The target was the ribonuclease VapC from Streptomycetaceae: MIYLLDTNVVSEITTRPKPAPAVVAWARSVPSTGLYLSVITIAEIEAGIAATPDLVRRAVFERALESIRVDYSDRIAAVGEQEALAYLALHRKLKSTGTSIDPPDALIAATALANGWTLVSRNVKHLARTGALLLNPWEYEG

The starting design was a 77-residue minibinder: NKMTLDEMFKFLFSEMGIDEPFGRKIYKEIMESYGDPDSPEVIAILRHIFFAIIISLLRNGDISKDDAEELLSFLDS

This is the structural model for those sequences.
Amino acid sequence: MIYLLDTNVVSEITTRPKPAPAVVAWARSVPSTGLYLSVITIAEIEAGIAATPDLVRRAVFERALESIRVDYSDRIAAVGEQEALAYLALHRKLKSTGTSIDPPDALIAATALANGWTLVSRNVKHLARTGALLLNPWEYEG
Amino acid sequence: NKMTLDEMFKFLFSEMGIDEPFGRKIYKEIMESYGDPDSPEVIAILRHIFFAIIISLLRNGDISKDDAEELLSFLDS
Repeated sequence: MIYLLDTNVVSEITTRPKPAPAVVAWARSVPSTGLYLSVITIAEIEAGIAATPDLVRRAVFERALESIRVDYSDRIAAVGEQEALAYLALHRKLKSTGTSIDPPDALIAATALANGWTLVSRNVKHLARTGALLLNPWEYEG
Repeated sequence: NKMTLDEMFKFLFSEMGIDEPFGRKIYKEIMESYGDPDSPEVIAILRHIFFAIIISLLRNGDISKDDAEELLSFLDS
């Protein structure tokens, strides 16, 4: 079973000083080899760092990003042909149902759809219209 | 100056070295799915796709940082 973590899940697991116990328990229940993130998540974190004016906070975030790159070095999903085609199909579906999802989230959902992976997010109700398999680790009960 | 669909695909093939069969599949999907392939909506979709591909190529070491910045700048033009 492969789980694609959205940006907030990655941040919860790797950056927060006191992560939610449910999320930690869930992450421990899954082999680390089954935890993937998107190249889009890397780009979002980089953009957030660039937008952080406080140099002390920026340095903290930069160290966290480097740790993420090391820990996930072989488990960062690219956007290639199948992901791009899935994004086109997803965009058409969302437009037809009047659903608005920000492009980074839609690209990550398209990556999960293209690969048959489970998208792990706190925002499962918002993402339900994508048709992705969804899991909310904040609701994990052991 | 806004890019057309043909200009974006010329950019994709000639500057990024993207496989022609892949580009043709995307082009076909756009033409079959949307009434105006040069509409702002279609162009925005392609910009998001090309952004994601450029970032993927950069991360994989397939293009340099300077090349990625040039490609991203062209995409925003």

The site was a largely helical face of the target. The binder's second helix lay against target Glu81, Ala84, Leu85 and Leu88. Its third helix ran from target Lys95 and His91, past Tyr87, Pro103 and Leu107, to Val39 and the loop from Ser73 to Val79.

Every structure and binding outcome here came from computation rather than experiment. Each step edited the binder and was compared with the parent sequence, the best design up to that point.

## Step 1: positions 44, 45 and 48

A44S, I45A and H48I all altered the third helix. Binder Ala44 had no steady contact, Ile45 touched target Tyr87 and His91, and His48 hydrogen-bonded to Tyr87 and touched Pro103.

Predicted affinity fell sharply, and the edits were dropped. Ala45 no longer reached target Tyr87, while Ile48 added target Leu107 but could not hydrogen-bond. Weaker engagement of the tyrosine may have contributed, though no edit was isolated.

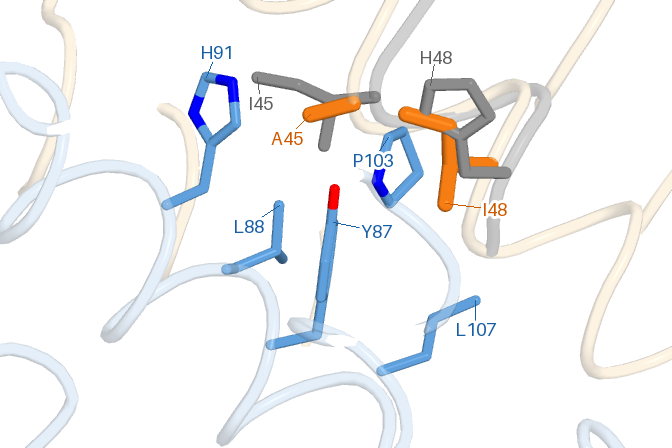
H48I and I45A near target Tyr87, His91 and Pro103, with old side chains gray, new ones orange and target residues blue. Only one of the repeated predictions is pictured each time, with dashes for its possible hydrogen bonds; the text follows the consensus of the predictions, so the two can differ.

## Step 2: positions 25, 34 and 45

K25V, Y34N and I45Y came together. Binder Lys25 formed a salt bridge with target Glu81 and touched Leu85, Tyr34 hydrogen-bonded to target His91, and Ile45 lay against Tyr87 and His91.

This variant was a far poorer predicted binder and was discarded. It could not be placed reliably on the target, so lost polar partners or crowding by Tyr45 were only possible explanations.

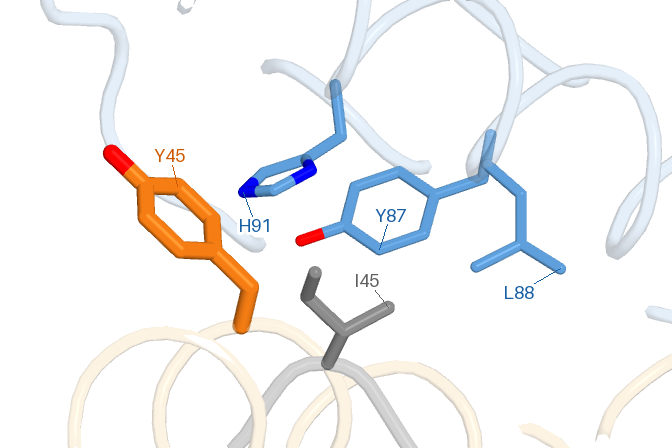
I45Y beside target Tyr87, Leu88 and His91.

## Step 3: position 48

H48R replaced the binder histidine that hydrogen-bonded to target Tyr87 and touched Pro103.

Predicted binding was reduced, so histidine stayed. Arg48 touched both residues but lost the hydrogen bond. A long, charged side chain may have suited this mostly nonpolar patch poorly.

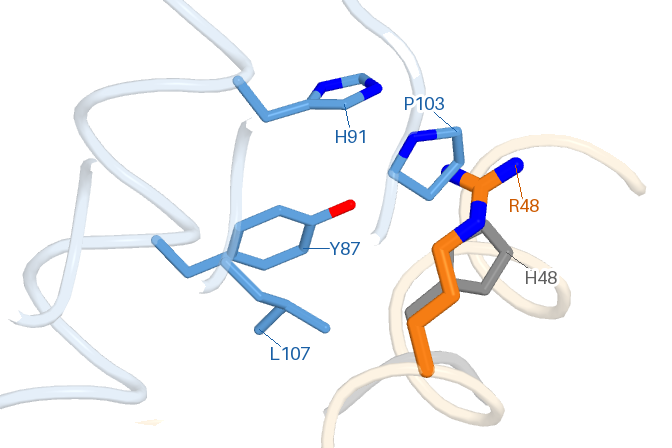
H48R among target Tyr87, His91, Pro103 and Leu107.

## Step 4: position 49

I49L changed a third-helix residue that rested against target Tyr87 and Leu88.

Predicted affinity rose, and the variant became the parent sequence. Leu49 kept both contacts and also reached target Ala84. Leucine branches farther from the backbone than isoleucine and favors helices, so it probably fitted this hydrophobic patch better. Elsewhere, binder Ile45 gained a backbone hydrogen bond with target Tyr87, while Tyr34 lost its bond to target His91.

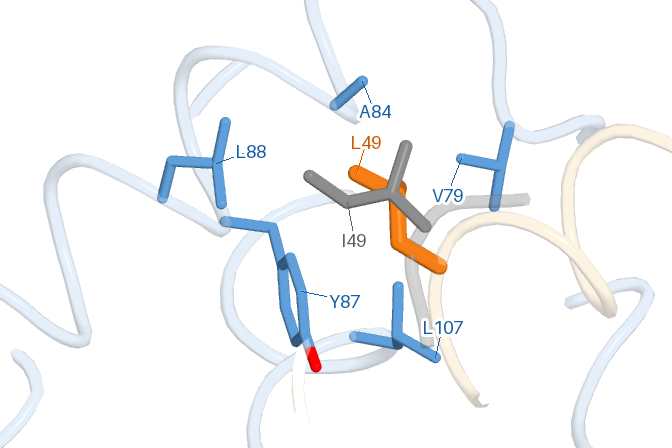
I49L among target Val79, Ala84, Tyr87 and Leu88.

## Step 5: positions 45, 56 and 59

I45L, S56T and R59H were combined. Binder Ile45 engaged target Tyr87 and His91, Ser56 touched Ala78 and hydrogen-bonded to the Val79 backbone, and Arg59 touched Ile76 and bonded to the Ser73 backbone.

Predicted binding was essentially unchanged, and the parent sequence stood. Thr56 preserved serine's contacts. Leu45 and His59 each lost a hydrogen bond but reached target Leu88 and Val39, respectively, so gains and losses may have balanced.

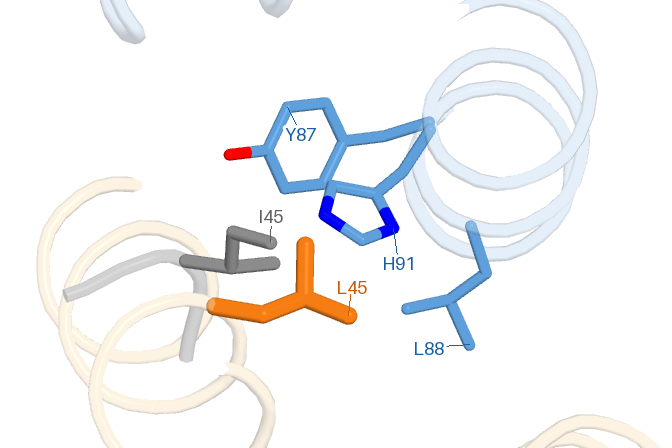
I45L beside target Tyr87, Leu88 and His91.

## Step 6: position 29

E29I replaced a second-helix glutamate that, in this parent sequence, touched target Leu88 and formed a salt bridge with Arg92.

The result was lower predicted affinity, and the edit was rejected. Ile29 still touched the leucine but could not pair with the arginine. The lost charge pair was the likely cost.

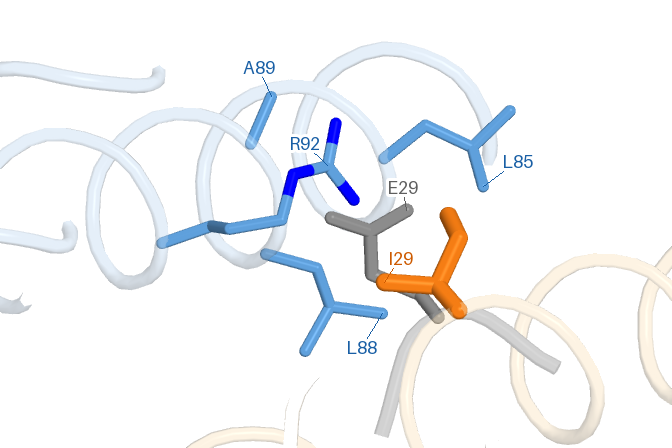
E29I near target Leu85, Leu88 and Arg92.

## Step 7: positions 21, 49 and 56

This step made P21S, L49V and S56T. Binder Pro21 had no lasting contact, Leu49 met target Ala84, Tyr87 and Leu88, and Ser56 engaged target Ala78 and Val79.

Predicted binding was greatly reduced, and nothing was kept. No dependable complex emerged. Since S56T had been tolerated in step 5, suspicion fell on the shorter Val49 or the loss of proline.

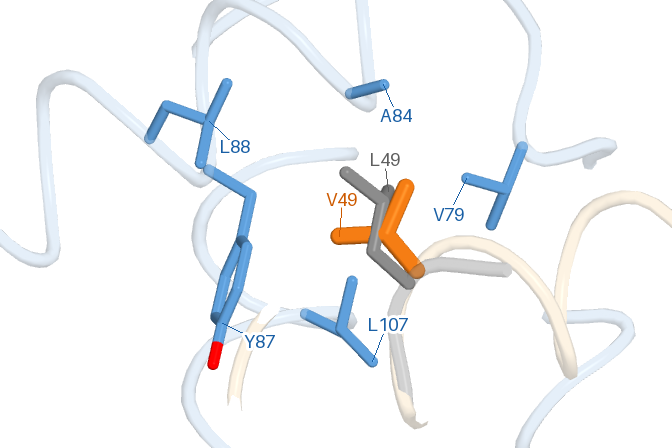
L49V among target Ala84, Tyr87, Leu88 and Leu107.

## Step 8: position 55

I55M changed the binder residue resting on target Val39.

Predicted affinity stayed about level, so isoleucine remained. Met55 only grazed target Val39 and Glu46, while binder Phe51 and Ala52 gained contact with target Ile40, perhaps compensating.

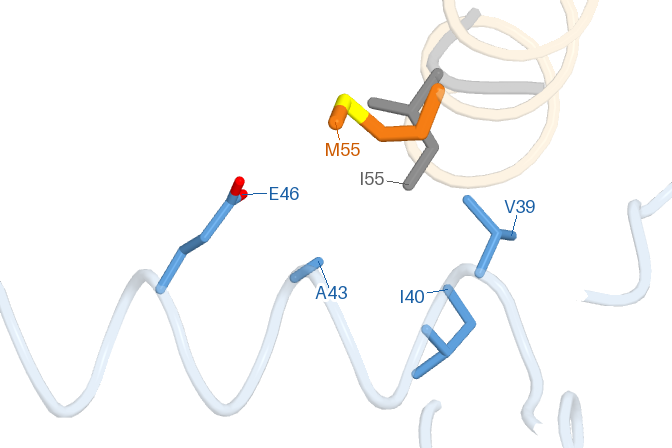
I55M near target Val39, Ile40, Ala43 and Glu46.

## Step 9: positions 33, 35, 45 and 49

S33I, G35P, I45E and L49V were made together. Binder Ser33 touched target Arg92, Gly35 had no steady partner, Ile45 engaged target Tyr87 and His91, and Leu49 met Ala84, Tyr87 and Leu88.

Predicted affinity was far lower, and the set was dropped. Ile33 added target His91 and Lys95, and Glu45 hydrogen-bonded to Tyr87, but Val49 lost Ala84. Partly burying a charge while shrinking its hydrophobic neighbor could have outweighed the new contacts.

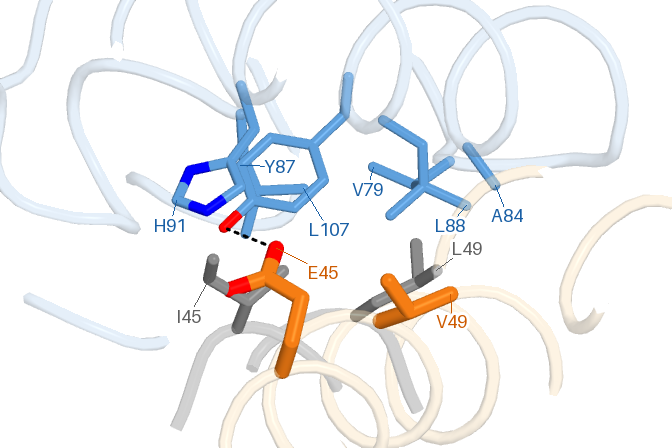
L49V and I45E near target Ala84, Tyr87, Leu88 and His91.

## Step 10: position 48

H48W enlarged binder His48, which now lay against target Pro103 and Pro104.

Predicted binding was little changed, and the edit was not adopted. Trp48 kept both prolines and added target Leu107. The patch apparently had room for a large ring without rewarding it.

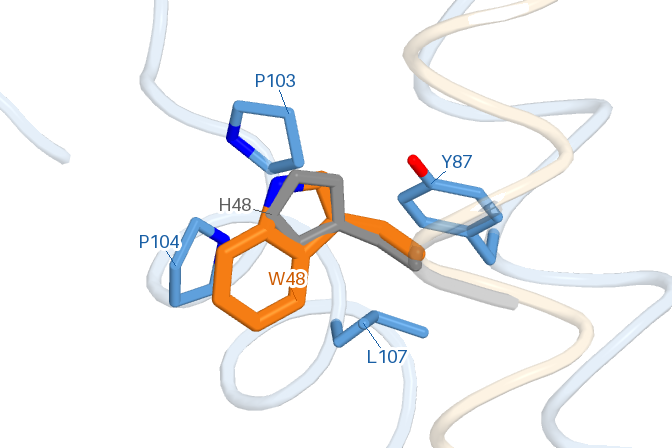
H48W beside target Tyr87, Pro103, Pro104 and Leu107.

## Step 11: positions 22, 49, 56 and 59

F22M, L49I, S56E and R59P spanned both interface helices. Binder Phe22 touched target Glu81 and Ala84, Leu49 met Ala84, Tyr87 and Leu88, and Ser56 and Arg59 hydrogen-bonded to the target loop's backbone.

Predicted affinity dropped steeply, so the parent sequence stayed. The variant's placement was too uncertain to read contacts from. L49I reversed an earlier gain, glutamate may have fitted poorly against the loop, and proline could have distorted the helix.

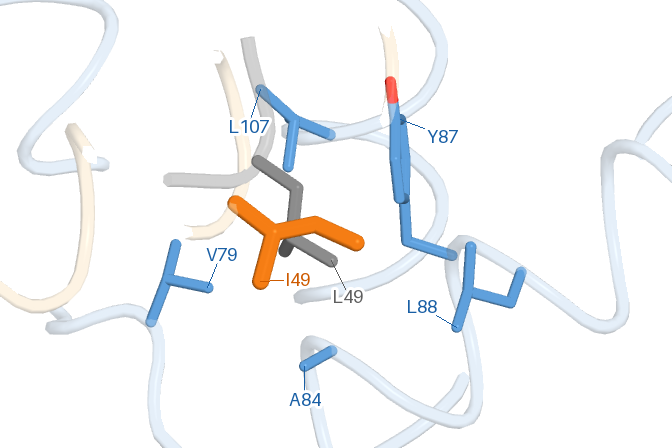
L49I, laid onto the earlier design's pose, near target Ala84, Tyr87 and Leu88.

## Step 12: positions 33, 48 and 49

S33I, H48T and L49V came next. Binder Ser33 touched target Arg92, His48 touched Pro103 and Pro104, and Leu49 met Ala84, Tyr87 and Leu88.

The variant was a poorer predicted binder and was set aside. Ile33 added target Lys95 and Thr48 added Leu107, but Val49 lost Leu88. Valine again seemed too short to span the patch, although it was never tested alone.

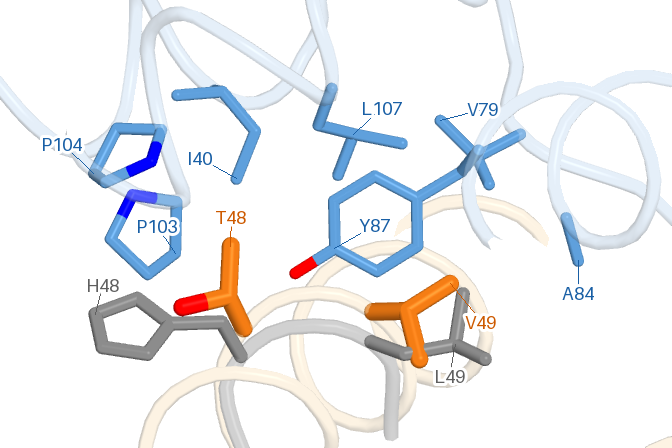
H48T and L49V near target Ala84, Tyr87, Pro103 and Leu107.

## Step 13: positions 25, 35, 48 and 57

This step combined K25R, G35P, H48N and L57K. Binder Lys25 paired with target Glu81 and touched Leu85, His48 touched the two target prolines, and Gly35 and Leu57 had no steady contacts.

Predicted binding improved, and all the edits entered the parent sequence. Arg25 kept lysine's contacts, Asn48 touched only target Pro103, and Pro35 and Lys57 stayed clear of the target. The contacts did not explain the gain. A stiffer loop or a more polar binder surface might have helped.

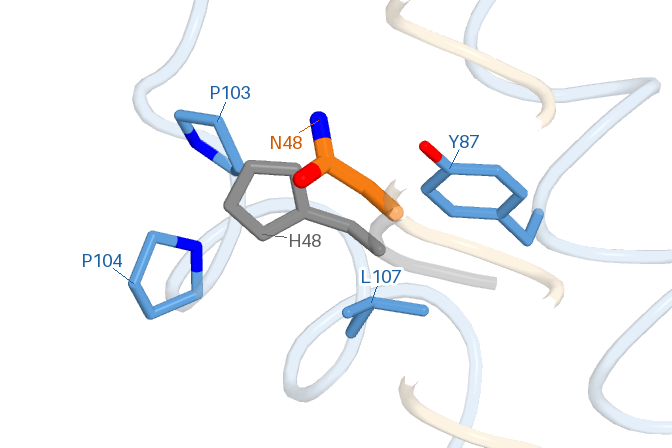
H48N beside target Tyr87, Pro103, Pro104 and Leu107.

## Step 14: position 56

S56M replaced the binder serine that touched target Ala78 and Val79 and hydrogen-bonded to the Val79 backbone.

Predicted affinity fell, and serine was retained. Met56 touched target Val39, Ile76 and Val79 but lost the hydrogen bond. Serine and threonine had both made that bond, suggesting that a small hydroxyl suited this spot better than hydrophobic bulk.

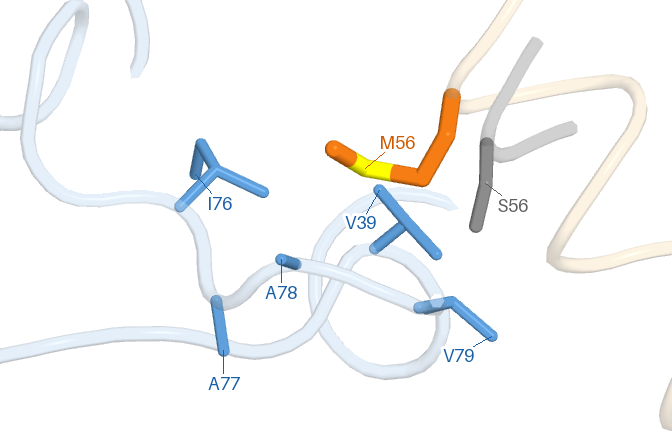
S56M near target Val39, Ile76, Ala78 and Val79.

## Step 15: positions 19, 39 and 44

D19K, S39T and A44K changed two binder loop residues and one in the third helix, none with a steady target contact.

Predicted affinity was higher, making this the new parent sequence. Only Lys44 reached the target, at Pro103, while binder Glu41 lost its salt bridge with target Lys95. The new contact or the added positive charge may have helped, but neither was isolated.

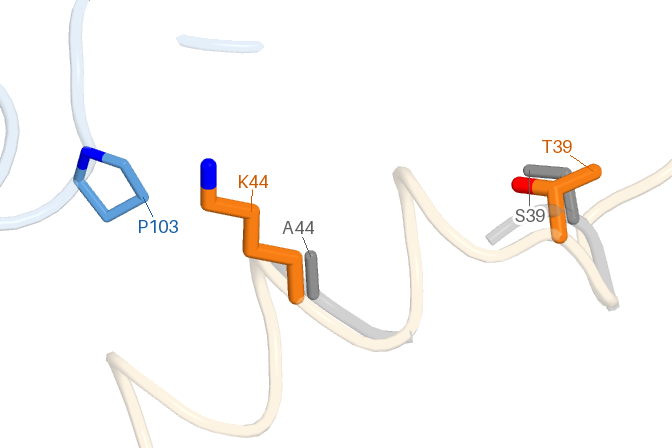
A44K and S39T, with target Pro103.

## Step 16: position 59

R59H replaced the binder arginine that touched target Ile76 and hydrogen-bonded to the Ser73 backbone.

Predicted binding was about the same, so arginine stayed. His59 bonded to the backbone of target Ile76 instead and also touched Val39, apparently an even exchange.

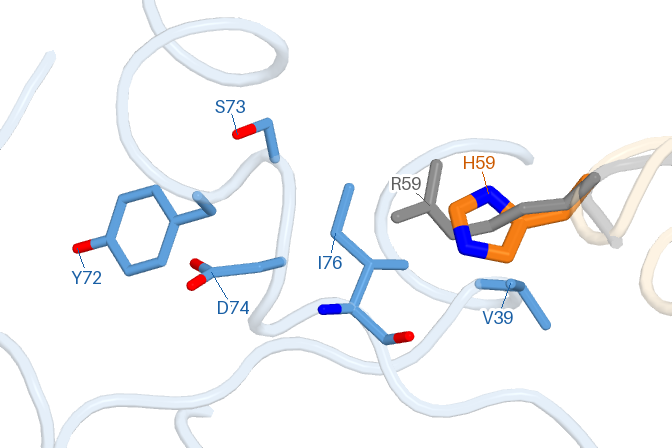
R59H near target Val39, Ser73 and Ile76.

## What the target wants

The best design came from step 15 and was a far better predicted binder than the start, with a confidently modelled interface. It carried D19K, K25R, G35P, S39T, A44K, H48N, I49L and L57K: NKMTLDEMFKFLFSEMGIKEPFGRRIYKEIMESYPDPDTPEVIKILRNLFFAIIISKLRNGDISKDDAEELLSFLDS

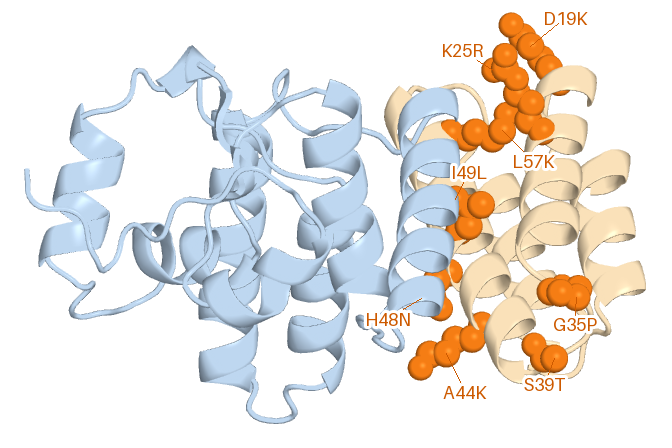
The final complex, with the target pale blue, the binder pale orange and side chains that differ from the start as orange spheres.

The predictions favored a hydrophobic center over target Ala84, Tyr87 and Leu88. Leucine at binder position 49 was the only individually demonstrated gain, and it was flanked by Phe22, Ile26 and aliphatic Ile45. Binder Phe51, Ala52 and Ile55 extended this nonpolar surface toward target Ile40, Leu107 and Val39.

Around that center, the predictions favored an acidic residue at binder position 29 for target Arg92, a small hydroxyl at 56 for the Val79 backbone, and arginine or histidine at 59 to bond with the target loop. Position 48 accepted histidine, tryptophan or, alongside other edits, asparagine.

They disfavored Arg48, Ile29 and Met56 in the binder. Valine at 49 and alanine, tyrosine or glutamate at 45 also looked risky, though these appeared only in combinations. Extra contacts alone did not reliably raise predicted affinity, especially when they cost a polar partner.